User: The target is a reductase from Lactobacillaceae, possibly a single domain of it: MLVRYRKDYQKIALGLLSLVKDLRKDNRFMEEMDWALANDWPIFLWKDMDDSHFIGIVILEIGDCYVLIRRLSFTPSERTGHNIFSLLDGVHDQYPHKRLMGTLATQPIISMWERNNE
The starting antibody Fv is: VH: EVQLVESGGGLVKPGGSLRLSCAASGFTFDDYYMHWVRQTPEKRLEWVATIDDDGNYKYFPDSVKGRFTISRDNAKNSLYLQMNSLRAEDTAVYYCARALGPSGGYGPFIMGVWGQGTTVTVSS VL: DIVMTQTPLSLSVTPGQPASISCKSSQRLLGRKNFLDINWYLQKPGQSPQLLIYYNSYRASGVPDRFSGSGSGTDFTLKISRVEAEDVGVYYCMQSLKLPLTFGGGTKVEIK

A model of the two together, with the target as the first chain:
Amino acid sequence: MLVRYRKDYQKIALGLLSLVKDLRKDNRFMEEMDWALANDWPIFLWKDMDDSHFIGIVILEIGDCYVLIRRLSFTPSERTGHNIFSLLDGVHDQYPHKRLMGTLATQPIISMWERNNE
Amino acid sequence: EVQLVESGGGLVKPGGSLRLSCAASGFTFDDYYMHWVRQTPEKRLEWVATIDDDGNYKYFPDSVKGRFTISRDNAKNSLYLQMNSLRAEDTAVYYCARALGPSGGYGPFIMGVWGQGTTVTVSS
Amino acid sequence: DIVMTQTPLSLSVTPGQPASISCKSSQRLLGRKNFLDINWYLQKPGQSPQLLIYYNSYRASGVPDRFSGSGSGTDFTLKISRVEAEDVGVYYCMQSLKLPLTFGGGTKVEIK
């Protein structure tokens, strides 16, 4: 289930971002969070309904006709097709008239998700 | 060409120890989850261990938890399985496997590339 | 643990004829119909296993289009539209939804 970011989730959100390989060096995950907040980019957490833990995070950039998946991260044991594609379904439900797009890093999984929706 | 070459198999008595190695080449080793999967004499496939790309997170089934340890040396493109307190039911061909995609991508828990295997026999 | 049960245990097929292999999970594999955490492997005689199908319906690189995967819920199928001599071996399904990762018992495919 997608849960919109709030300040009281900051520690958990930073922990999830720190699992992204290029963000871990020199605490770049802190800069990434600050950058997303400064640009008003939506940040969502993914909540596992079975145990009520936050197991994923997504940072979005919203355009006129698209939603860019800028960052997507799950805890290391939860990187399954079910979790990733349920998150993308949830993002699409938030922005039903926009096309999901990815970065170089995220586009392959977005493309697989998109083919499955056709 | 992606290659995974296992070594270190052999005959060992129950209660003994053995260390398996897997030499990797042809890809960026430190971008991928790595796995050990074994095939029993009855030809059943059993997942044995998984390690994340940085070596920080390690996963095991209950059948080997506490007895087996997985490790990696990313500078040497090498994966290891330390097997302690070996039992007859650990007799198998042990395969090293690379995840289907990079850790930040898709399929880290899907074995995309397999080595040739190394045989471990636990017998009195 | 999710138990994966394969049927049949063995299958003899006339070359050029279709083949179908069933895999049943002890728990529902959650997700979209043809995008699920179930995968298929082939182990040819004397070789290591190789990935054929991942996420239920996606063919691995180099896998011919005569191989297809389908199913939902607890019931999954690997189909070979025209069996060829090179398709002999043991086929395994594997779920990647939950740890521990678990394989089916295998289905041996032979040419008659």
């Amino acid at each position: 289930m997608l849960v919109r970011y709030r300040k009281d989730y900051q520690k958990i959100a930073l922990g999830l971002l720190s699992l992204v390989k290029d963000l871990r060096k020199d605490n770049r995950f802190m800069e990434e969070m600050d950058w997303a907040l400064a640009n008003d980019w939506p940040i969502f957490l993914w909540k596992d309904m079975d145990d009520s833990h936050f197991i994923g995070i997504v940072i979005l950039e919203i355009g006129d006709c698209y939603v860019l998946i800028r960052r997507l991260s799950f805890t290391p044991s939860e990187r399954t097709g079910h979790n990733i594609f349920s998150l993308l379904d949830g993002v699409h439900d938030q922005y039903p008239h926009k096309r999901l797009m990815g970065t170089l890093a995220t586009q392959p999984i977005i493309s697989m998700w998109e083919r499955n929706n056709e | 060409e992606v290659q995974l070459v296992e070594s270190g198999g052999g005959l060992v008595k129950p209660g003994g120890s053995l260390r398996l190695s897997c030499a990797a080449s042809g890809f960026t080793f430190d971008d991928y989850y790595m796995h050990w999967v074994r095939q029993t004499p009855e030809k059943r496939l059993e997942w044995v261990a998984t390690i994340d790309d940085d070596g920080n997170y390690k996963y095991f089934p209950d059948s080997v938890k506490g007895r087996f340890t997985i490790s990696r040396d990313n500078a040497k493109n090498s994966l290891y399985l330390q097997m302690n307190s070996l039992r007859a039911e650990d007799t198998a061909v042990y395969y090293c496997a690379r995840a289907l995609g990079p850790s930040g991508g898709y399929g880290p828990f899907i074995m995309g590339v397999w080595g040739q295997g190394t045989t471990v026999t636990v017998s009195s | 643990d999710i138990v994966m049960t394969q049927t049949p245990l063995s299958l003899s097929v006339t070359p050029g004829q279709p083949a179908s292999i069933s895999c049943k999970s002890s728990q529902r594999l959650l997700g979209r119909k043809n995008f699920l955490d179930i995968n298929w492997y082939l182990q040819k005689p004397g070789q290591s296993p190789q990935l054929l199908i991942y996420y239920n319906s996606y063919r691995a690189s180099g896998v011919p289009d005569r191989f297809s995967g389908s199913g939902s819920g607890t019931d999954f199928t690997l189909k070979i539209s025209r069996v060829e001599a090179e398709d002999v071996g043991v086929y395994y399904c594997m779920q990647s939804l939950k740890l521990p990762l678990t394989f089916g018992g295998g289905t041996k495919v032979e040419i008659k």
Where do they meet?

Expert: The site is mostly helical. VH aspartates pair with target Lys21 and Arg24, VH aromatics cover Pro76 and Ser77, VL lies across Gly81 and His82, and both chains reach Met112. Numbering is sequential along each chain, and residues without a VH or VL label are the target's. All structures and changes in binding here are computed, not measured.

User: What do VH Asp53→Ala and VH Pro108→Glu do?

Expert: VH Asp53 forms a salt bridge with Lys21, and VH Pro108 rests against Arg79. This design is expected to be a weaker binder, so the start remains the reference, the best design so far. The glutamate pairs with Arg79, but VH positions 53 and 54 both lose their bridges to Lys21, and hydrogen bonds to Pro76 and Ser77 disappear. Those losses probably outweigh the gain.

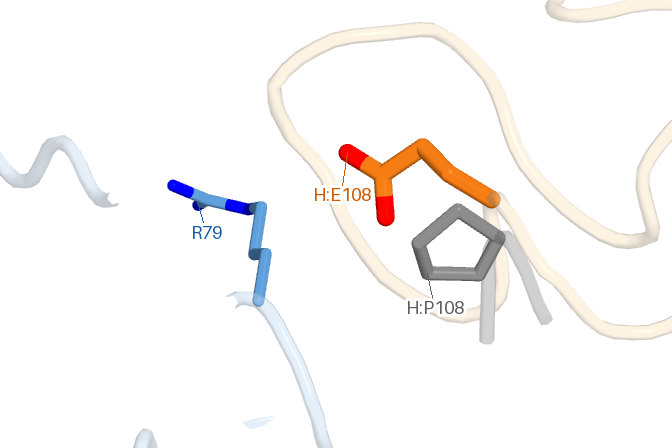
VH Pro108→Glu beside Arg79, with the old side chain gray, the new one orange and the target blue. Here and below, any dashes link polar atoms that lie close in one sampled model; the text goes by what most predictions agree on, which may be fewer bonds.

User: And VH Tyr33→Trp with VL Leu30→Pro?

Expert: VH Tyr33 contacts Pro76 and hydrogen-bonds to its backbone, while VL Leu30 touches His82. A stronger binder is expected, and this becomes the reference. The tryptophan gives up the hydrogen bond but spans Pro76 and Arg79, and the proline keeps His82. The broader ring may help, though neither replacement is tested alone.

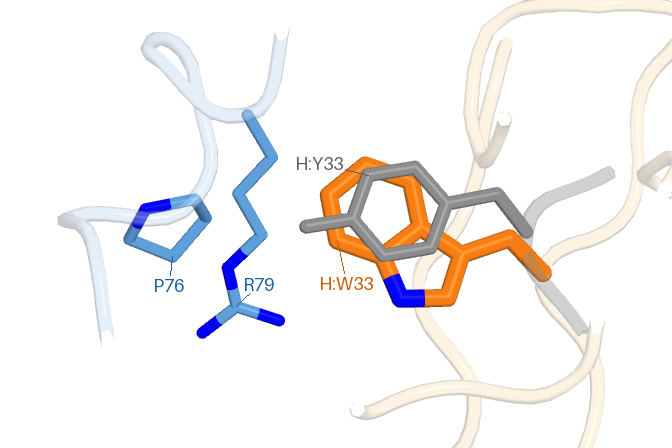
VH Tyr33→Trp with target Pro76 and Arg79.

User: What about VH Gly105→Gln, VL Pro30→Tyr and VL Tyr54→Pro?

Expert: VH Gly105 grazes Ile84 and Ala105, VL Pro30 meets His82, and VL Tyr54 meets Met112. The result is expected to be a weaker binder. The glutamine reaches Ser73 and the Phe74 backbone, and the new tyrosine keeps His82, but VL Pro54 leaves Met112. Losing a flexible glycine or adding a framework proline may strain the backbone.

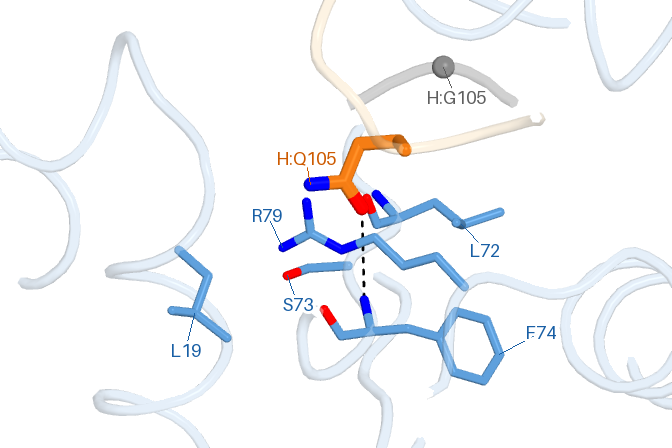
VH Gly105→Gln near target Ser73 and Phe74, with the old binder overlaid on the new pose.

User: How do VH Tyr59→Ile and VL Phe35→Tyr fare?

Expert: VH Tyr59 lies against Ser77, and VL Phe35 against Gly81, Phe85 and Ile109. Expected binding is about the same, so the reference stays. The isoleucine has no lasting contact, while VL Tyr35 keeps Phe85 and hydrogen-bonds to the Asn116 backbone. Gains and losses may cancel.

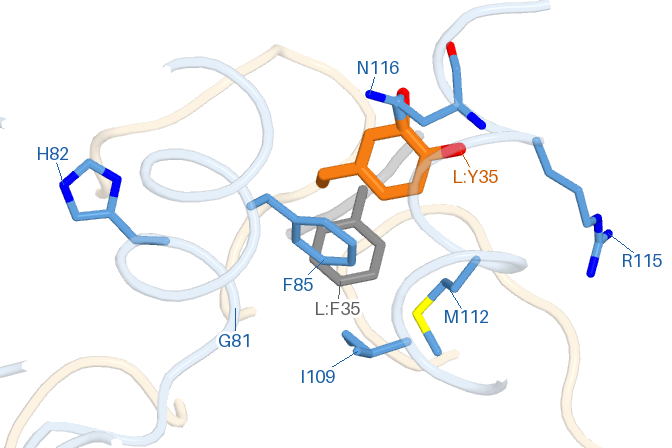
VL Phe35→Tyr with target Phe85, Ile109 and Asn116.

User: Suppose VL Phe35→Tyr comes with VH Asp30→Met and VH Phe109→Pro?

Expert: VL Phe35 sits as before, the VH Asp30 backbone hydrogen-bonds to Lys21, and VH Phe109 touches Ser77. This combination is expected to be a weaker binder. The methionine keeps the backbone bond and the tyrosine meets Phe85 and Asn116, but the proline only brushes Arg79. Losing the ring over Ser77 is a plausible cause.

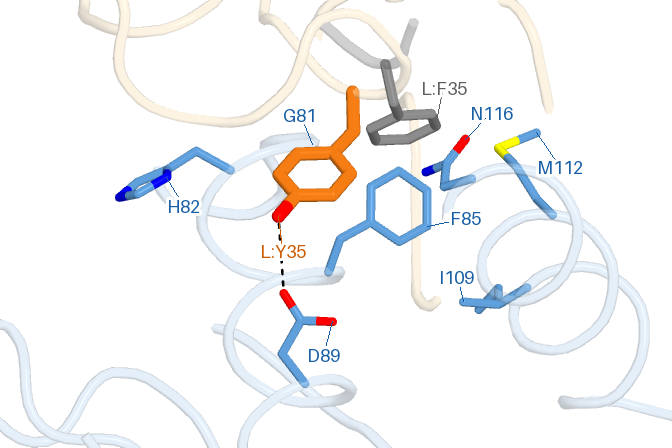
VL Phe35→Tyr among target Gly81, Phe85 and Asn116.

User: What follows from VL Phe35→Val and VL Tyr58→Leu?

Expert: VL Phe35 covers Gly81, Phe85 and Ile109, while VL Tyr58 contacts Met112 and bonds to its backbone. The expectation is a weaker binder. The valine touches Phe85 and Asn116, and the leucine stays on Met112 but has no hydroxyl for the hydrogen bond. Smaller aliphatic groups probably fit this surface less well.

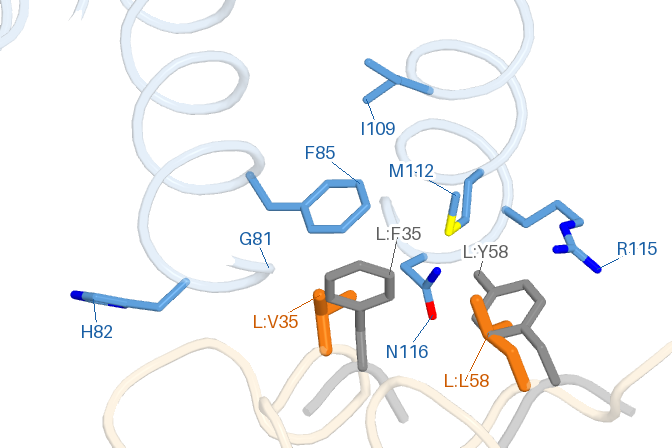
VL Phe35→Val and VL Tyr58→Leu with target Phe85, Met112 and Asn116.

User: And VH Asp54→Trp, VH Tyr57→Trp and VH Phe109→Met?

Expert: In the reference, VH Asp54 skims Lys21, VH Tyr57 covers Leu19 and Pro76, and VH Phe109 meets Ser77. A much weaker binder is expected. VH Trp57 keeps both contacts, but the methionine hardly reaches Ser77. VH Trp54 lies against Lys21 and Arg24, and a Lys21 salt bridge shifts from VH Asp53 to VH Asp30. Bulk in place of charge may disturb this basic patch.

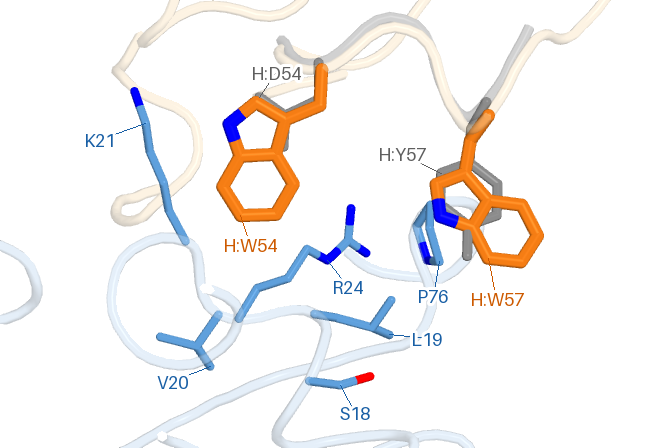
VH Asp54→Trp and VH Tyr57→Trp with target Leu19, Lys21, Arg24 and Pro76.

User: What about VH Ser103→Thr with VL Tyr55→Asn?

Expert: VH Ser103 has marginal contact with Lys21, whereas VL Tyr55 sits on Gly81 and Met112. This design is expected to be a far weaker binder. The threonine makes no stable contact, the asparagine only grazes Gly81, and VH Tyr106 moves from Pro108 and Met112 toward Gly81. The missing ring likely leaves a gap that rearranges its neighbours.

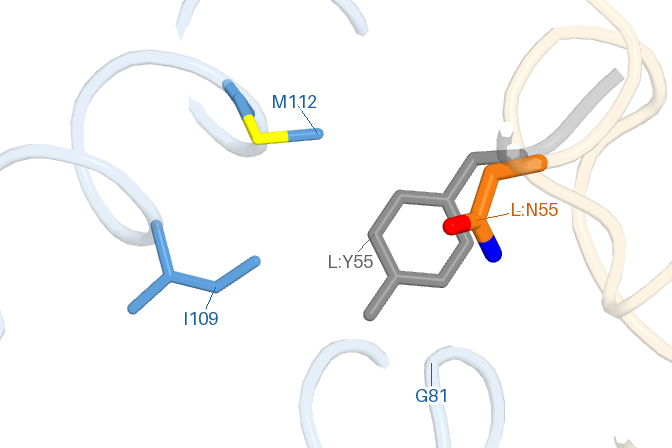
VL Tyr55→Asn with target Gly81, Ile109 and Met112.

User: How about VH Tyr59→Trp and VH Tyr106→Asn?

Expert: VH Tyr59 touches Ser77, and VH Tyr106 covers target Pro108, Ile109 and Met112. Together the replacements are expected to give a much weaker binder. The tryptophan adds Pro76, but the asparagine scarcely reaches Ile109 and Met112. A short polar side chain seems poorly suited to that hydrophobic patch.

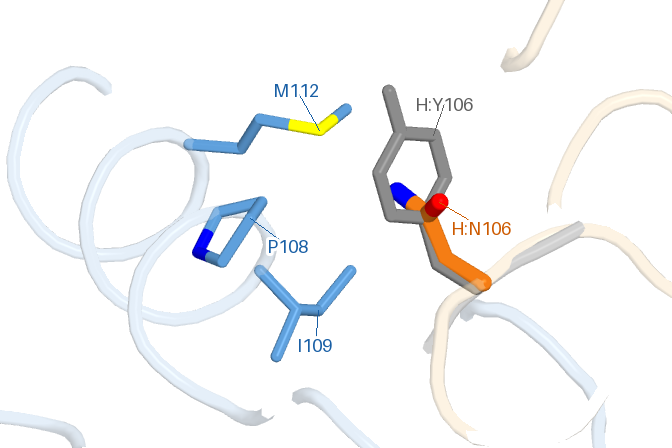
VH Tyr106→Asn with target Pro108, Ile109 and Met112.

User: What happens with VH Pro108→Glu and VL Tyr54→Thr?

Expert: Here VH Pro108 just brushes Arg79, and VL Tyr54 contacts Met112. The design is expected to be a stronger binder and becomes the reference. The glutamate lies along Arg79 and forms a salt bridge, while the threonine largely releases Met112. The added Arg79 contact may pay off with VH Asp53 retained, though the threonine could also contribute.

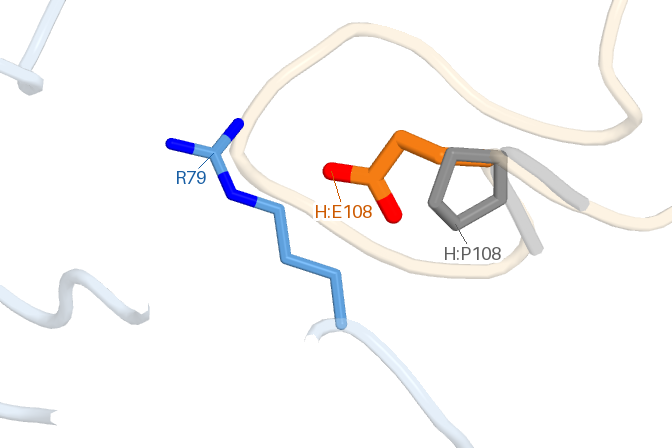
VH Pro108→Glu with target Arg79.

User: And VH Trp33→Leu with VL Asp37→Glu?

Expert: VH Trp33 spans Pro76 and Arg79, and VL Asp37 nestles against Gly81, bonding to the backbone there and at His82. A far weaker binder is expected. The leucine loses both contacts, and VH Glu108 loses its salt bridge. VL Glu37 keeps the hydrogen bonds but not the close packing. The ring may help position Arg79, and the longer acid may fit poorly.

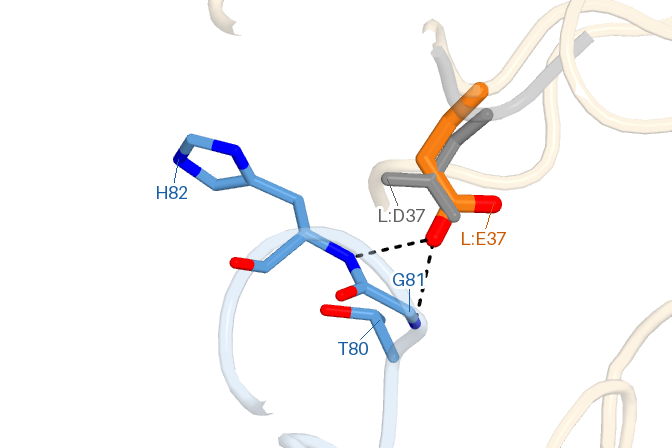
VL Asp37→Glu with target Thr80, Gly81 and His82.

User: What do VH Asp54→Lys, VL Pro30→His and VL Lys33→Asn do?

Expert: VH Asp54 now pairs with Lys21 and Arg24, VL Pro30 touches His82, and VL Lys33 skims Asn116. This is expected to be a much weaker binder. The asparagine hydrogen-bonds to Asp89, but both salt bridges vanish and the histidine hardly meets His82. Repulsion between the new lysine and the basic patch probably contributes.

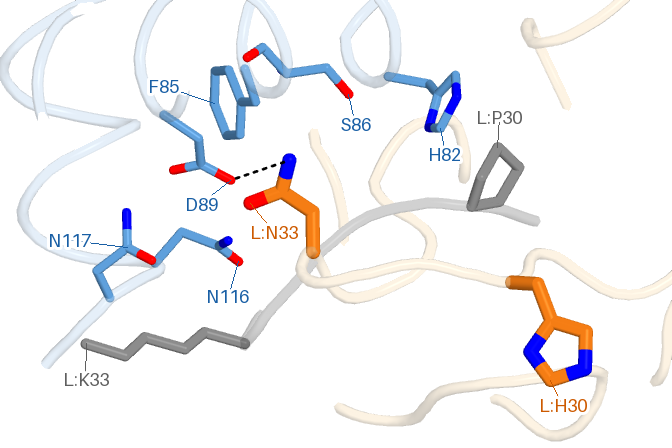
VL Lys33→Asn and VL Pro30→His near target His82 and Asp89, with the old binder overlaid on the new pose.

User: How do VH Gly104→Asp and VH Glu108→Tyr compare?

Expert: VH Gly104 grazes Leu72, Arg79 and Thr106, and VH Glu108 pairs with Arg79. The design is expected to bind about as well as the reference, which stays. The aspartate makes only glancing contacts, while the tyrosine and VH Phe109 both lean on Arg79. Packing may therefore substitute for the salt bridge.

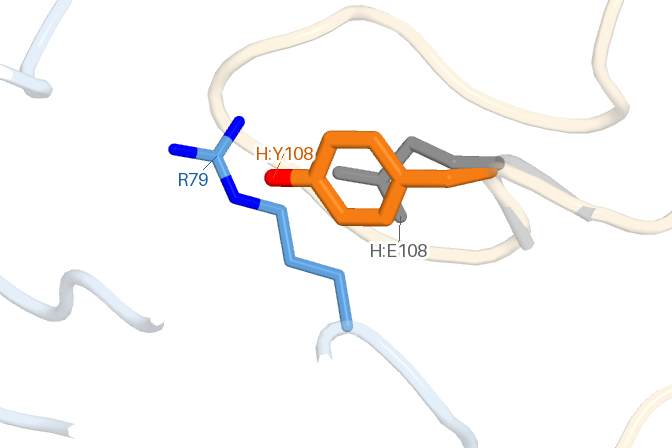
VH Glu108→Tyr with target Arg79.

User: What about VH Pro102→Ser, VL Leu36→Ala and VL Leu97→Glu?

Expert: VH Pro102 touches Ala105, VL Leu36 has no persistent target contact, and VL Leu97 brushes Thr80 and His82. A stronger binder is expected, making this the reference. None of the new side chains makes firm contact. VL Asp37 gains Thr80, while VL Phe35 loses Ile109 and Met112. These contacts do not explain the improvement.

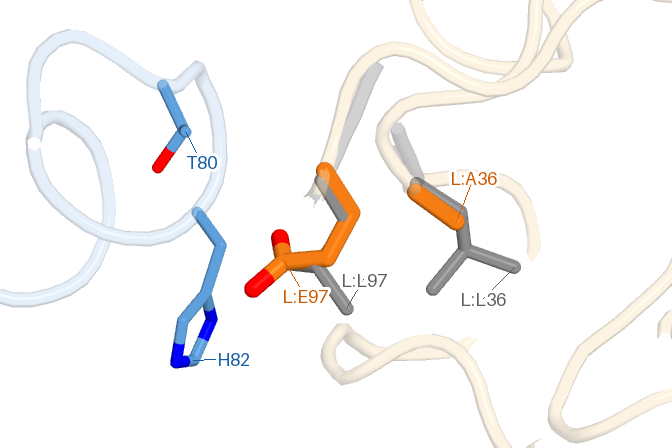
VL Leu97→Glu and VL Leu36→Ala with target Thr80 and His82.

User: Which design ranks highest overall?

Expert: That one, which is expected to be a much stronger binder than the start. It carries VH Tyr33→Trp, Pro102→Ser and Pro108→Glu, with VL Leu30→Pro, Leu36→Ala, Tyr54→Thr and Leu97→Glu.
Its sequence is: VH: EVQLVESGGGLVKPGGSLRLSCAASGFTFDDYWMHWVRQTPEKRLEWVATIDDDGNYKYFPDSVKGRFTISRDNAKNSLYLQMNSLRAEDTAVYYCARALGSSGGYGEFIMGVWGQGTTVTVSS VL: DIVMTQTPLSLSVTPGQPASISCKSSQRLPGRKNFADINWYLQKPGQSPQLLITYNSYRASGVPDRFSGSGSGTDFTLKISRVEAEDVGVYYCMQSEKLPLTFGGGTKVEIK

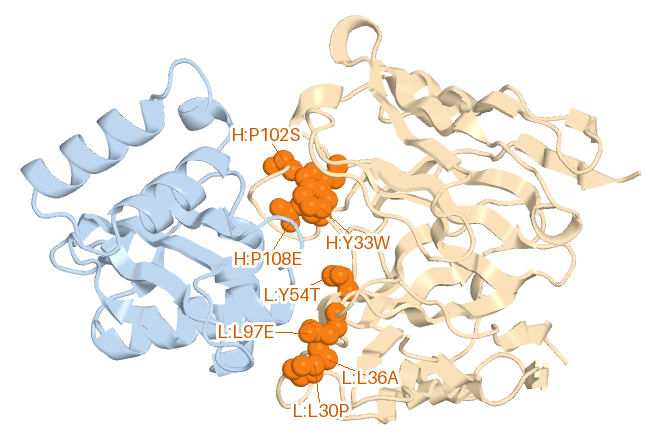
The whole final complex, with the target pale blue, the binder pale orange and side chains that differ from the start as orange spheres.

User: What does this target want from a binder?

Expert: The predictions favor aspartates at VH 31, 53 and 54 facing Lys21 and Arg24, and aromatics at VH 33, 57 and 109 around Pro76 and Ser77. Arg79 suits tryptophan at VH 33 and either glutamate or tyrosine at VH 108. Rings at VH 106 and at VL 35, 55 and 58 cover the surface around Gly81, Ile109 and Met112, while VL Asp37 bonds to the Gly81 and His82 backbone and VL Arg32 pairs with Asp89.

They disfavor shrinking those rings, lengthening VL Asp37, or replacing the acids at VH 53 and 54 with neutral or positive side chains. Because the replacements come in groups, each preference remains an inference.